# Side-chain variants of a minibinder against a plant S33 domain protein

A loop tryptophan, flanked on each side by phenylalanine, was the most distinctive residue of the site studied on the serine aminopeptidase S33 domain-containing protein from Pentapetalae.

Target sequence: MGTATSTMAAKLAFFPPNPPSYTVVTDESTGKMRISAEMMRHRRDEEIEVVKIMTRRGNEIVGMYIKHPTAKLTVLYSHGNATDIGQMFIIYNELSHHLNVNLMGYDYSGYGRSSGKPSEQETYADIEAAYNWLRETCGTKDERIILYGQSVGSGPSLELASRLPRLRALVLHSPFLSGLRVMYHVKHSFWFDIFKNIEKIQLVDCPVLVIHGTDDKVVDISHGKQLWELSKEKYEPLWLKGGSHCNLEMFPEYLPHLRKFIGAIEKLPVPQFRRHSVSDDHKKDKQQLDPKKSSSWIGSRHSTECVTSRDNSRKMNIGHRSGKARNSTDSFDRARNSFDRLGEMVRSVRLCNVDCVKNAVAEA

Starting minibinder: GFEEELYNIVFFEGDSDDDNDEEYVRRKMFLFQFLMSLFEANSPGMSEKEKRKGFKEMARVARPIKRQIKESLQ

Backbone model:
Amino acid sequence: MGTATSTMAAKLAFFPPNPPSYTVVTDESTGKMRISAEMMRHRRDEEIEVVKIMTRRGNEIVGMYIKHPTAKLTVLYSHGNATDIGQMFIIYNELSHHLNVNLMGYDYSGYGRSSGKPSEQETYADIEAAYNWLRETCGTKDERIILYGQSVGSGPSLELASRLPRLRALVLHSPFLSGLRVMYHVKHSFWFDIFKNIEKIQLVDCPVLVIHGTDDKVVDISHGKQLWELSKEKYEPLWLKGGSHCNLEMFPEYLPHLRKFIGAIEKLPVPQFRRHSVSDDHKKDKQQLDPKKSSSWIGSRHSTECVTSRDNSRKMNIGHRSGKARNSTDSFDRARNSFDRLGEMVRSVRLCNVDCVKNAVAEA
Amino acid sequence: GFEEELYNIVFFEGDSDDDNDEEYVRRKMFLFQFLMSLFEANSPGMSEKEKRKGFKEMARVARPIKRQIKESLQ
Repeated sequence: MGTATSTMAAKLAFFPPNPPSYTVVTDESTGKMRISAEMMRHRRDEEIEVVKIMTRRGNEIVGMYIKHPTAKLTVLYSHGNATDIGQMFIIYNELSHHLNVNLMGYDYSGYGRSSGKPSEQETYADIEAAYNWLRETCGTKDERIILYGQSVGSGPSLELASRLPRLRALVLHSPFLSGLRVMYHVKHSFWFDIFKNIEKIQLVDCPVLVIHGTDDKVVDISHGKQLWELSKEKYEPLWLKGGSHCNLEMFPEYLPHLRKFIGAIEKLPVPQFRRHSVSDDHKKDKQQLDPKKSSSWIGSRHSTECVTSRDNSRKMNIGHRSGKARNSTDSFDRARNSFDRLGEMVRSVRLCNVDCVKNAVAEA
Repeated sequence: GFEEELYNIVFFEGDSDDDNDEEYVRRKMFLFQFLMSLFEANSPGMSEKEKRKGFKEMARVARPIKRQIKESLQ
């Protein structure tokens, strides 16, 4: 009874590659860890720091931190289903290079060489651990962090974003409203549902970019559209005509739109204070974000109790740069060429779970 | 227990003996497995009274979903 049913829930929600796409190897002379994976055999050398991080729930997760020499911002990327950071490396490297950002990727509990088994609650602890590593080991401030959540990764990304009033931005790539809503049309939130993003998006104070394909047969585009409509600080969304669940990086609009987004949010003022929503208009000038110094910034408390009340929320209307590379046609051509190779790699490694979801439904 | 109760709701409530279409049965099986899995994943630590209350809410969700499935196949 319960064991078979619990196993089915994991198969329907989480599909870690088996075997993992990589191993972690340690250089005996330096003690430095690296990821050994087939996808990395043909890569350019990049400065990459591989780390193992303990979560508050007792698992050890593997992270990959890609440094960019001129980066002002850091993306914390929560990948989709049916992949791991070994398979994601090419995409991470291309994003870091073309967006001029540092990028932290990590594997959820039960994915890749991370320990444990996957669950909704584990993903929340996992992103928190990666976030804490950026904050504590790298000294990265919240106003320099962008959370990027792809598909199932939208869950941990939204949960964490809902608790970070100083977060720079949130990107939602093929997101969903909740686990139950991916499978069935329901109008209300229910306690037994998982990844209830629809309940959290209204707590997010930073600019939100949603990217979704119009032909997504795994998560209907209505999910992305509704999350965008519910967001308080909207950026121009990217609805990719003809895009599916797994192929959005292949579209020529993908990188230029993200570059525009990064450029726009870099120009925004550094967040000063964000008052909790409980801090109504009357109190918002007095509320400081310092009631506790412990882990209160990071999910141990509702640090989100302050922020929404102050802003006549501003929609992000970009003062545009044209979105084209400023340097030369060489930069534009390299971006286009990388885009084509990225598309081929995504298709070959099946970076999203379209086939697995369809097979589970058909076999059921 | 709860599993048997959900099974009866999904497979028998509101259906006639003639509702034996293979695709409909397959979709009911998936619905049953999915909802039980969500219930079991989210119920640890609950008292039996709390589990019973939560189960009744899940049963209320199952019925309209089952109707949607039936209608989509017609």

In the starting complex, helices 2 and 3 of the 74-residue binder met this aromatic stretch, target F190, W191 and F192, and a neighbouring patch formed by target L180, M183 and Y184. All structures were modelled rather than measured, so every effect on binding is a prediction.

## F34V

F34V made the starting design a poorer predicted binder. Binder F34, in helix 2, had rested against target L180, M183 and Y184, whereas the valine variant could not be placed reliably on the target. A short, branched side chain probably could not cover this hydrophobic patch as the ring had. The starting design was retained.

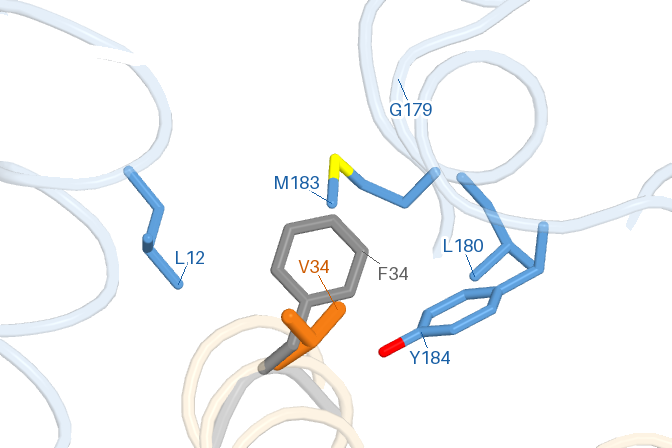
F34V laid onto the earlier pose near target L180, M183 and Y184, with the old side chain gray, the new one orange and target residues blue. In every panel, a dashed line is a polar contact in that particular model; the text follows the consensus of the predictions, so the two can differ.

## F34I/S37G/N42M

Predicted binding was weaker with F34I/S37G/N42M, all in helix 2. Besides the F34 contacts, the mutations put at risk those of binder S37 with target A9 and of binder N42 with target W191 and F192, including a hydrogen bond to the F192 backbone. No dependable binding geometry emerged. Loss of the ring, of helix stability or of the hydrogen bond could each have contributed, and none of the mutations was kept.

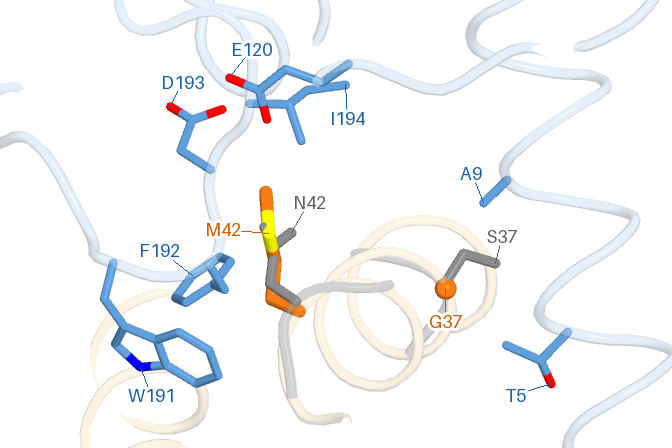
N42M and S37G laid onto the earlier pose, with target A9, W191 and F192.

## P64R

With P64R, predicted affinity rose above that of the start. Neither residue at this helix 3 position made lasting contact with the target, although binder S43 now touched target W191. Proline lacks the amide hydrogen needed for helical hydrogen bonding, so its replacement may have helped indirectly by steadying the helix. This variant became the best design so far.

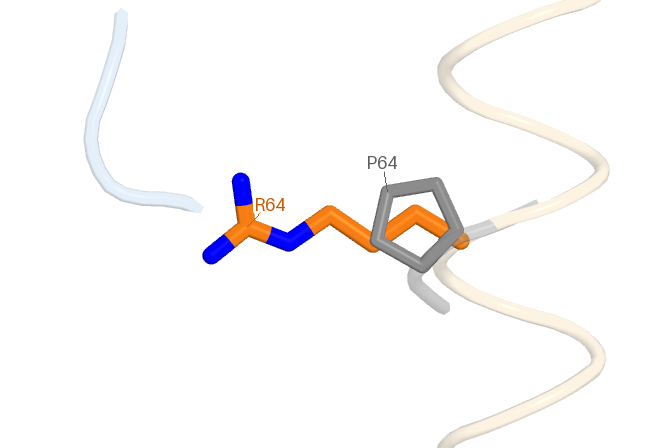
P64R, with no target residue near enough to be drawn.

## F34W

Added to the P64R design, F34W ranked worse and was set aside. The tryptophan still touched target M183 and Y184 and reached L12, A13 and G179, but it lost L180 and the binder shifted. The indole may have been too bulky to sit where phenylalanine had, and its wider reach brought no net benefit.

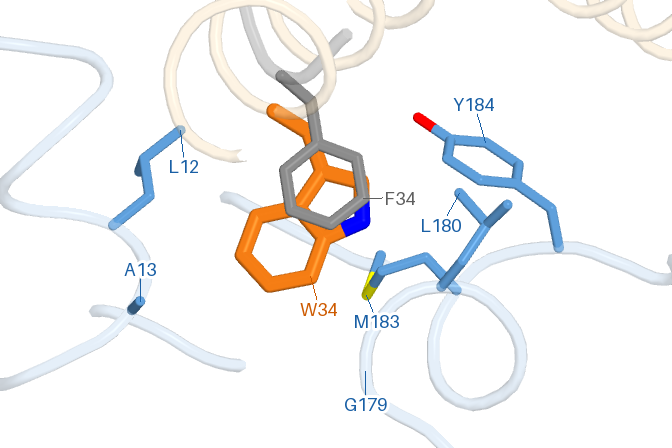
F34W among target L12, A13, G179, L180, M183 and Y184.

## Q68T

Predicted affinity fell sharply with Q68T. Binder Q68, in helix 3, had formed a hydrogen bond to the backbone of target H185. Threonine made no persistent contact, the binder moved, and binder I65 lost target V186. Although also polar, threonine was probably too short to reach that backbone, and glutamine was retained.

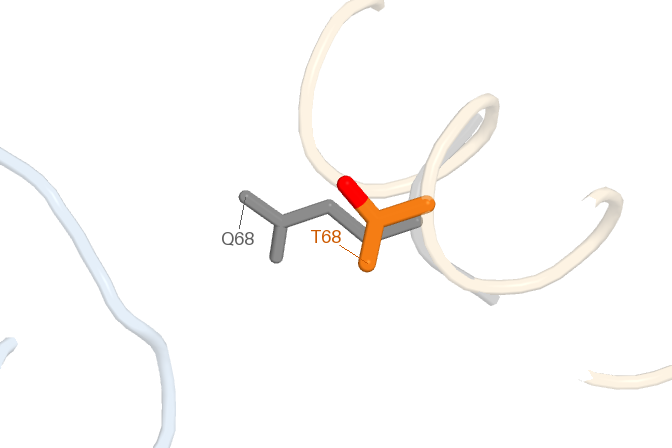
Q68T, with the old binder laid onto the new pose and no target residue close enough to be drawn.

## R26K

R26K left predicted binding essentially unchanged. Binder R26, in helix 2, had lain against target E363, while lysine found no regular partner and the pose changed. The arginine contact therefore appeared dispensable, at least with the positive charge conserved. P64R alone remained the best design so far.

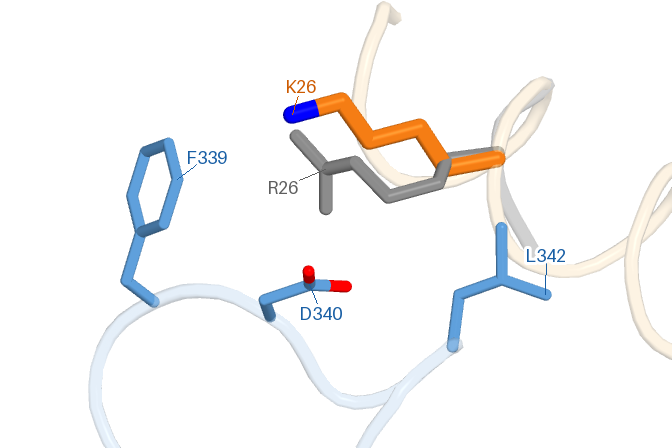
R26K near target F339, D340 and L342, with the old binder laid onto the new pose.

## F30L

The F30L variant was a poorer predicted binder and was not carried forward. In the P64R design, binder F30 extended from helix 2 to target L12, M183, Y184 and V361. Leucine kept only M183, and the binder settled differently. Either the lost packing or the movement may have been responsible.

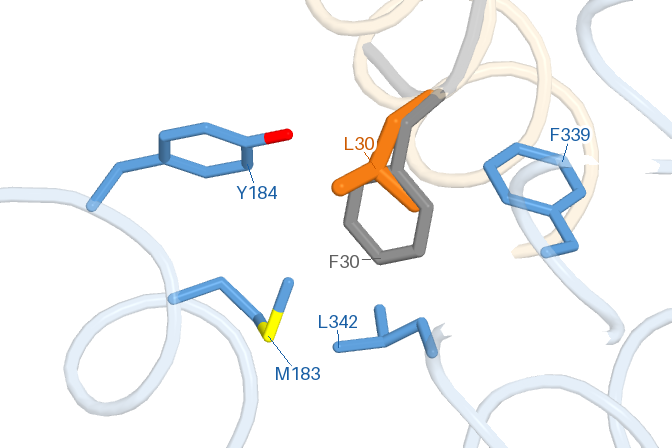
F30L with target M183, Y184, F339 and L342, the old binder laid onto the new pose.

## M29W/F30L/E57G

M29W/F30L/E57G greatly reduced predicted binding and was discarded. Binder M29, in helix 2, had no consistent target partner, F30 had the contacts just described, and E57, in helix 3, lay against target F190. The variant's placement was uncertain. Since F30L alone had cost less, the added tryptophan, the helix-weakening glycine or both probably deepened the loss.

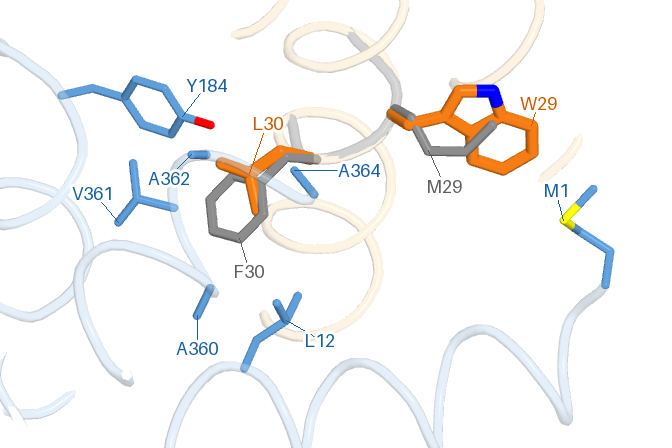
F30L and M29W laid onto the earlier pose, near target M1, L12, Y184 and V361.

## I65V

I65V ranked worse than the best design so far. From helix 3, binder I65 had spanned target Y184 and V186, but valine reached only Y184, in an altered pose. Both residues are hydrophobic and β-branched, which suggested that isoleucine's extra carbon supplied useful reach. Isoleucine stayed.

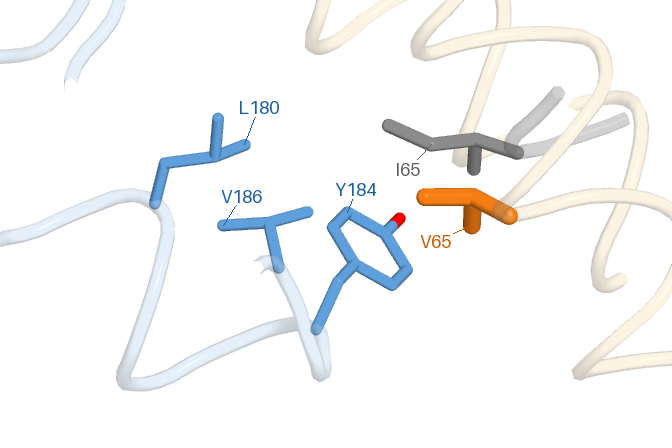
I65V beside target L180, Y184 and V186.

## E57Y

Predicted binding was much weaker with E57Y, which was dropped. Binder E57 had leaned on target F190, and the tyrosine variant adopted no convincing position. A rigid ring may have crowded the aromatic loop, or the glutamate's charge may have supported the binder's helix, but the contacts did not establish the cause.

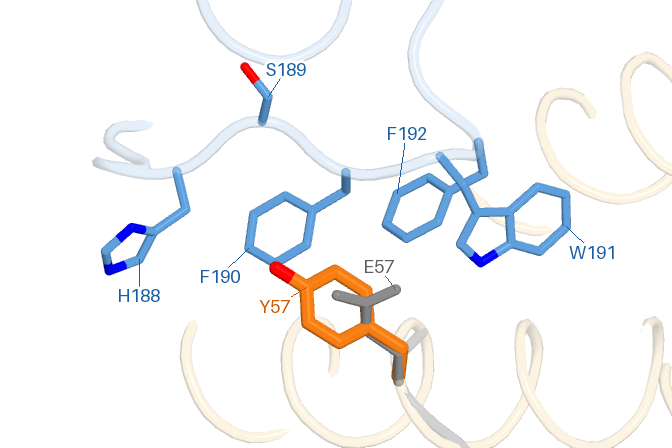
E57Y laid onto the earlier pose, beside target H188, F190, W191 and F192.

## E3L/F34R/N42W

E3L/F34R/N42W gave a far poorer predicted binder and was not retained. Binder E3, in helix 1, had been hydrogen-bonded to target T5, while F34 covered the patch around target M183 and N42 held the aromatic loop. The new complex could not be modelled with confidence. A charged arginine facing a hydrophobic patch was a plausible liability, though its effect could not be separated from the others.

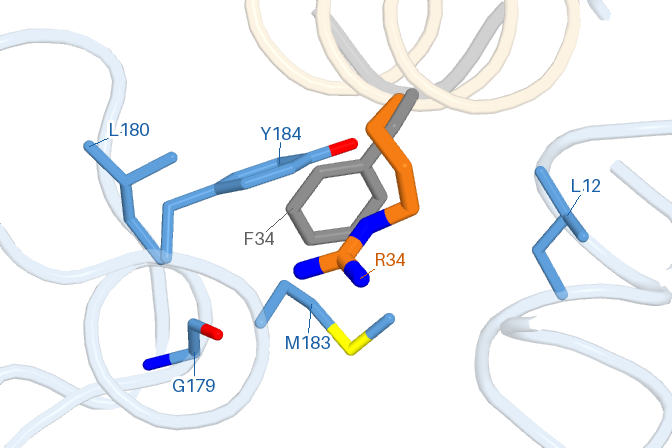
F34R laid onto the earlier pose, facing target L180, M183 and Y184.

## N42K

N42K improved predicted binding. Like asparagine, the lysine lay against target W191 and F192, but it also reached I194 and formed a salt bridge with target E120. Its hydrogen bond went to the backbone of target D193 instead of F192. Lysine seemed to suit this mixed surface, with a slender hydrocarbon chain for the nonpolar residues and a terminal charge for the acid. N42K/P64R became the best design so far.

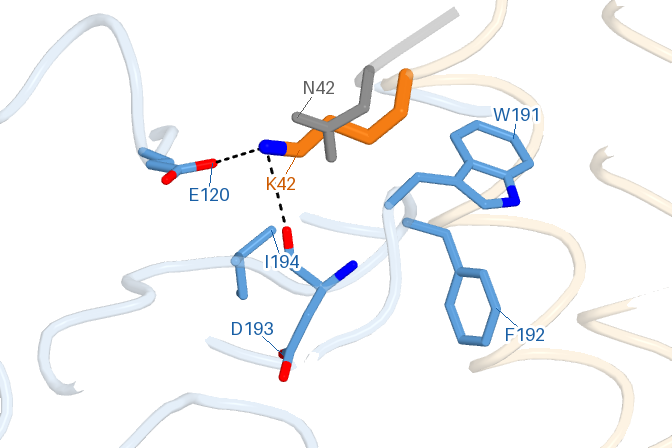
N42K with target E120, W191, F192, D193 and I194.

## F11M/P44E/M58V

Predicted affinity rose with F11M/P44E/M58V, and all three mutations were carried forward. Binder positions 11, in helix 1, and 44, in a loop, had no sustained target contact before or after. In helix 3, V58 kept methionine's contact with target F192 and added W191, while elsewhere binder Q33 gained target M8. A closer fit to the aromatic loop was one possible explanation, but the other mutations could have acted through the binder's fold.

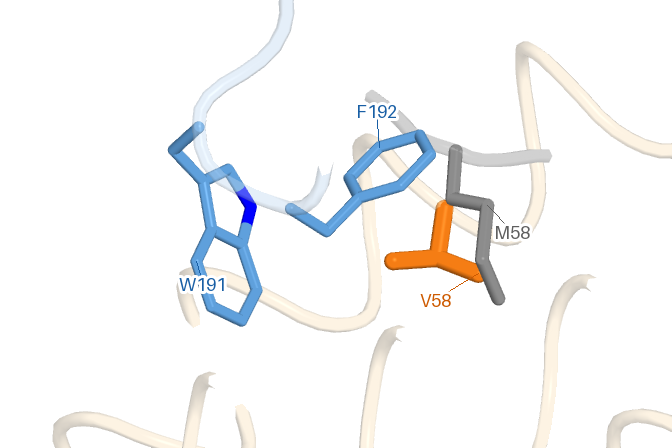
M58V against target W191 and F192.

## F30V

F30V ranked about level with the best design so far and was not adopted. In this background, binder F30 touched target L12, M183, A360, E363 and A364. Valine met only target V361, and binder Q33 lost target M8. The contacts did not explain why this was tolerated when F30L was not, although the intervening mutations may have lessened dependence on position 30.

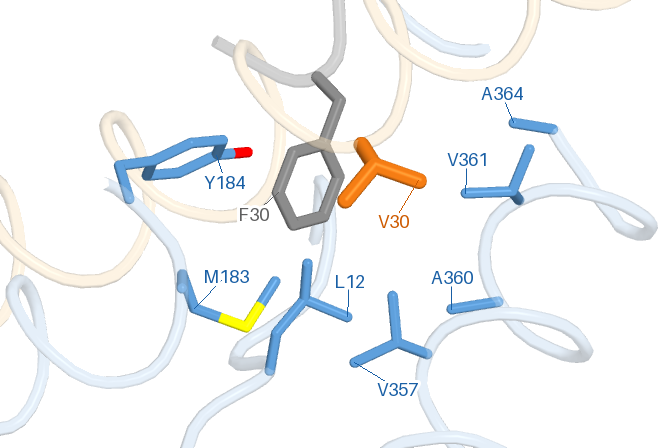
F30V near target L12, M183, A360, V361 and A364.

## F11M/N42K/P44E/M58V/P64R

The best design overall combined F11M/N42K/P44E/M58V/P64R. It ranked far better than the start, and its interface was modelled with confidence.

Final sequence: GFEEELYNIVMFEGDSDDDNDEEYVRRKMFLFQFLMSLFEAKSEGMSEKEKRKGFKEVARVARRIKRQIKESLQ

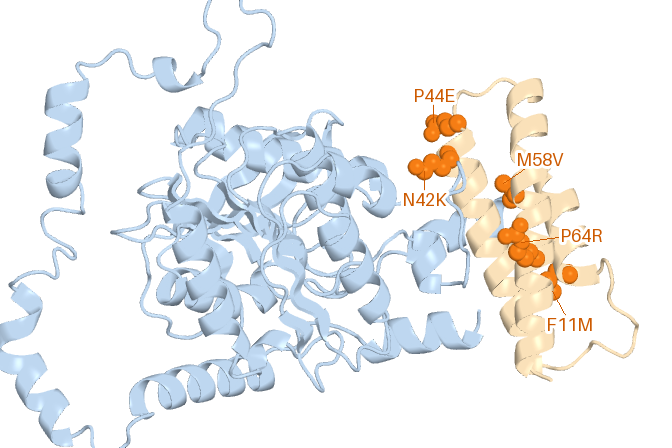
The final complex, with the target pale blue, the binder pale orange and side chains that differ from the start as orange spheres.

The predictions favoured a binder that combined well-sized hydrophobic side chains with long polar ones. Against target L180, M183 and Y184, phenylalanine at binder position 34 was preferred to both valine and tryptophan. Nearby, isoleucine at 65 reached target Y184 and V186, and glutamine at 68 reached the backbone of target H185. At the aromatic loop, the favoured residues were lysine at 42, paired with target E120, and glutamate at 57. Binder L38, F39, V58 and V61 supplied further packing there, and the G54 backbone hydrogen-bonded to target W191, though none of these was tested alone.

Binder position 26 tolerated lysine, and position 30 accepted valine in the final background but not leucine in an earlier one. The predictions argued against resizing F34, shortening I65 or Q68, placing tyrosine at 57, and leaving proline at 64 within helix 3.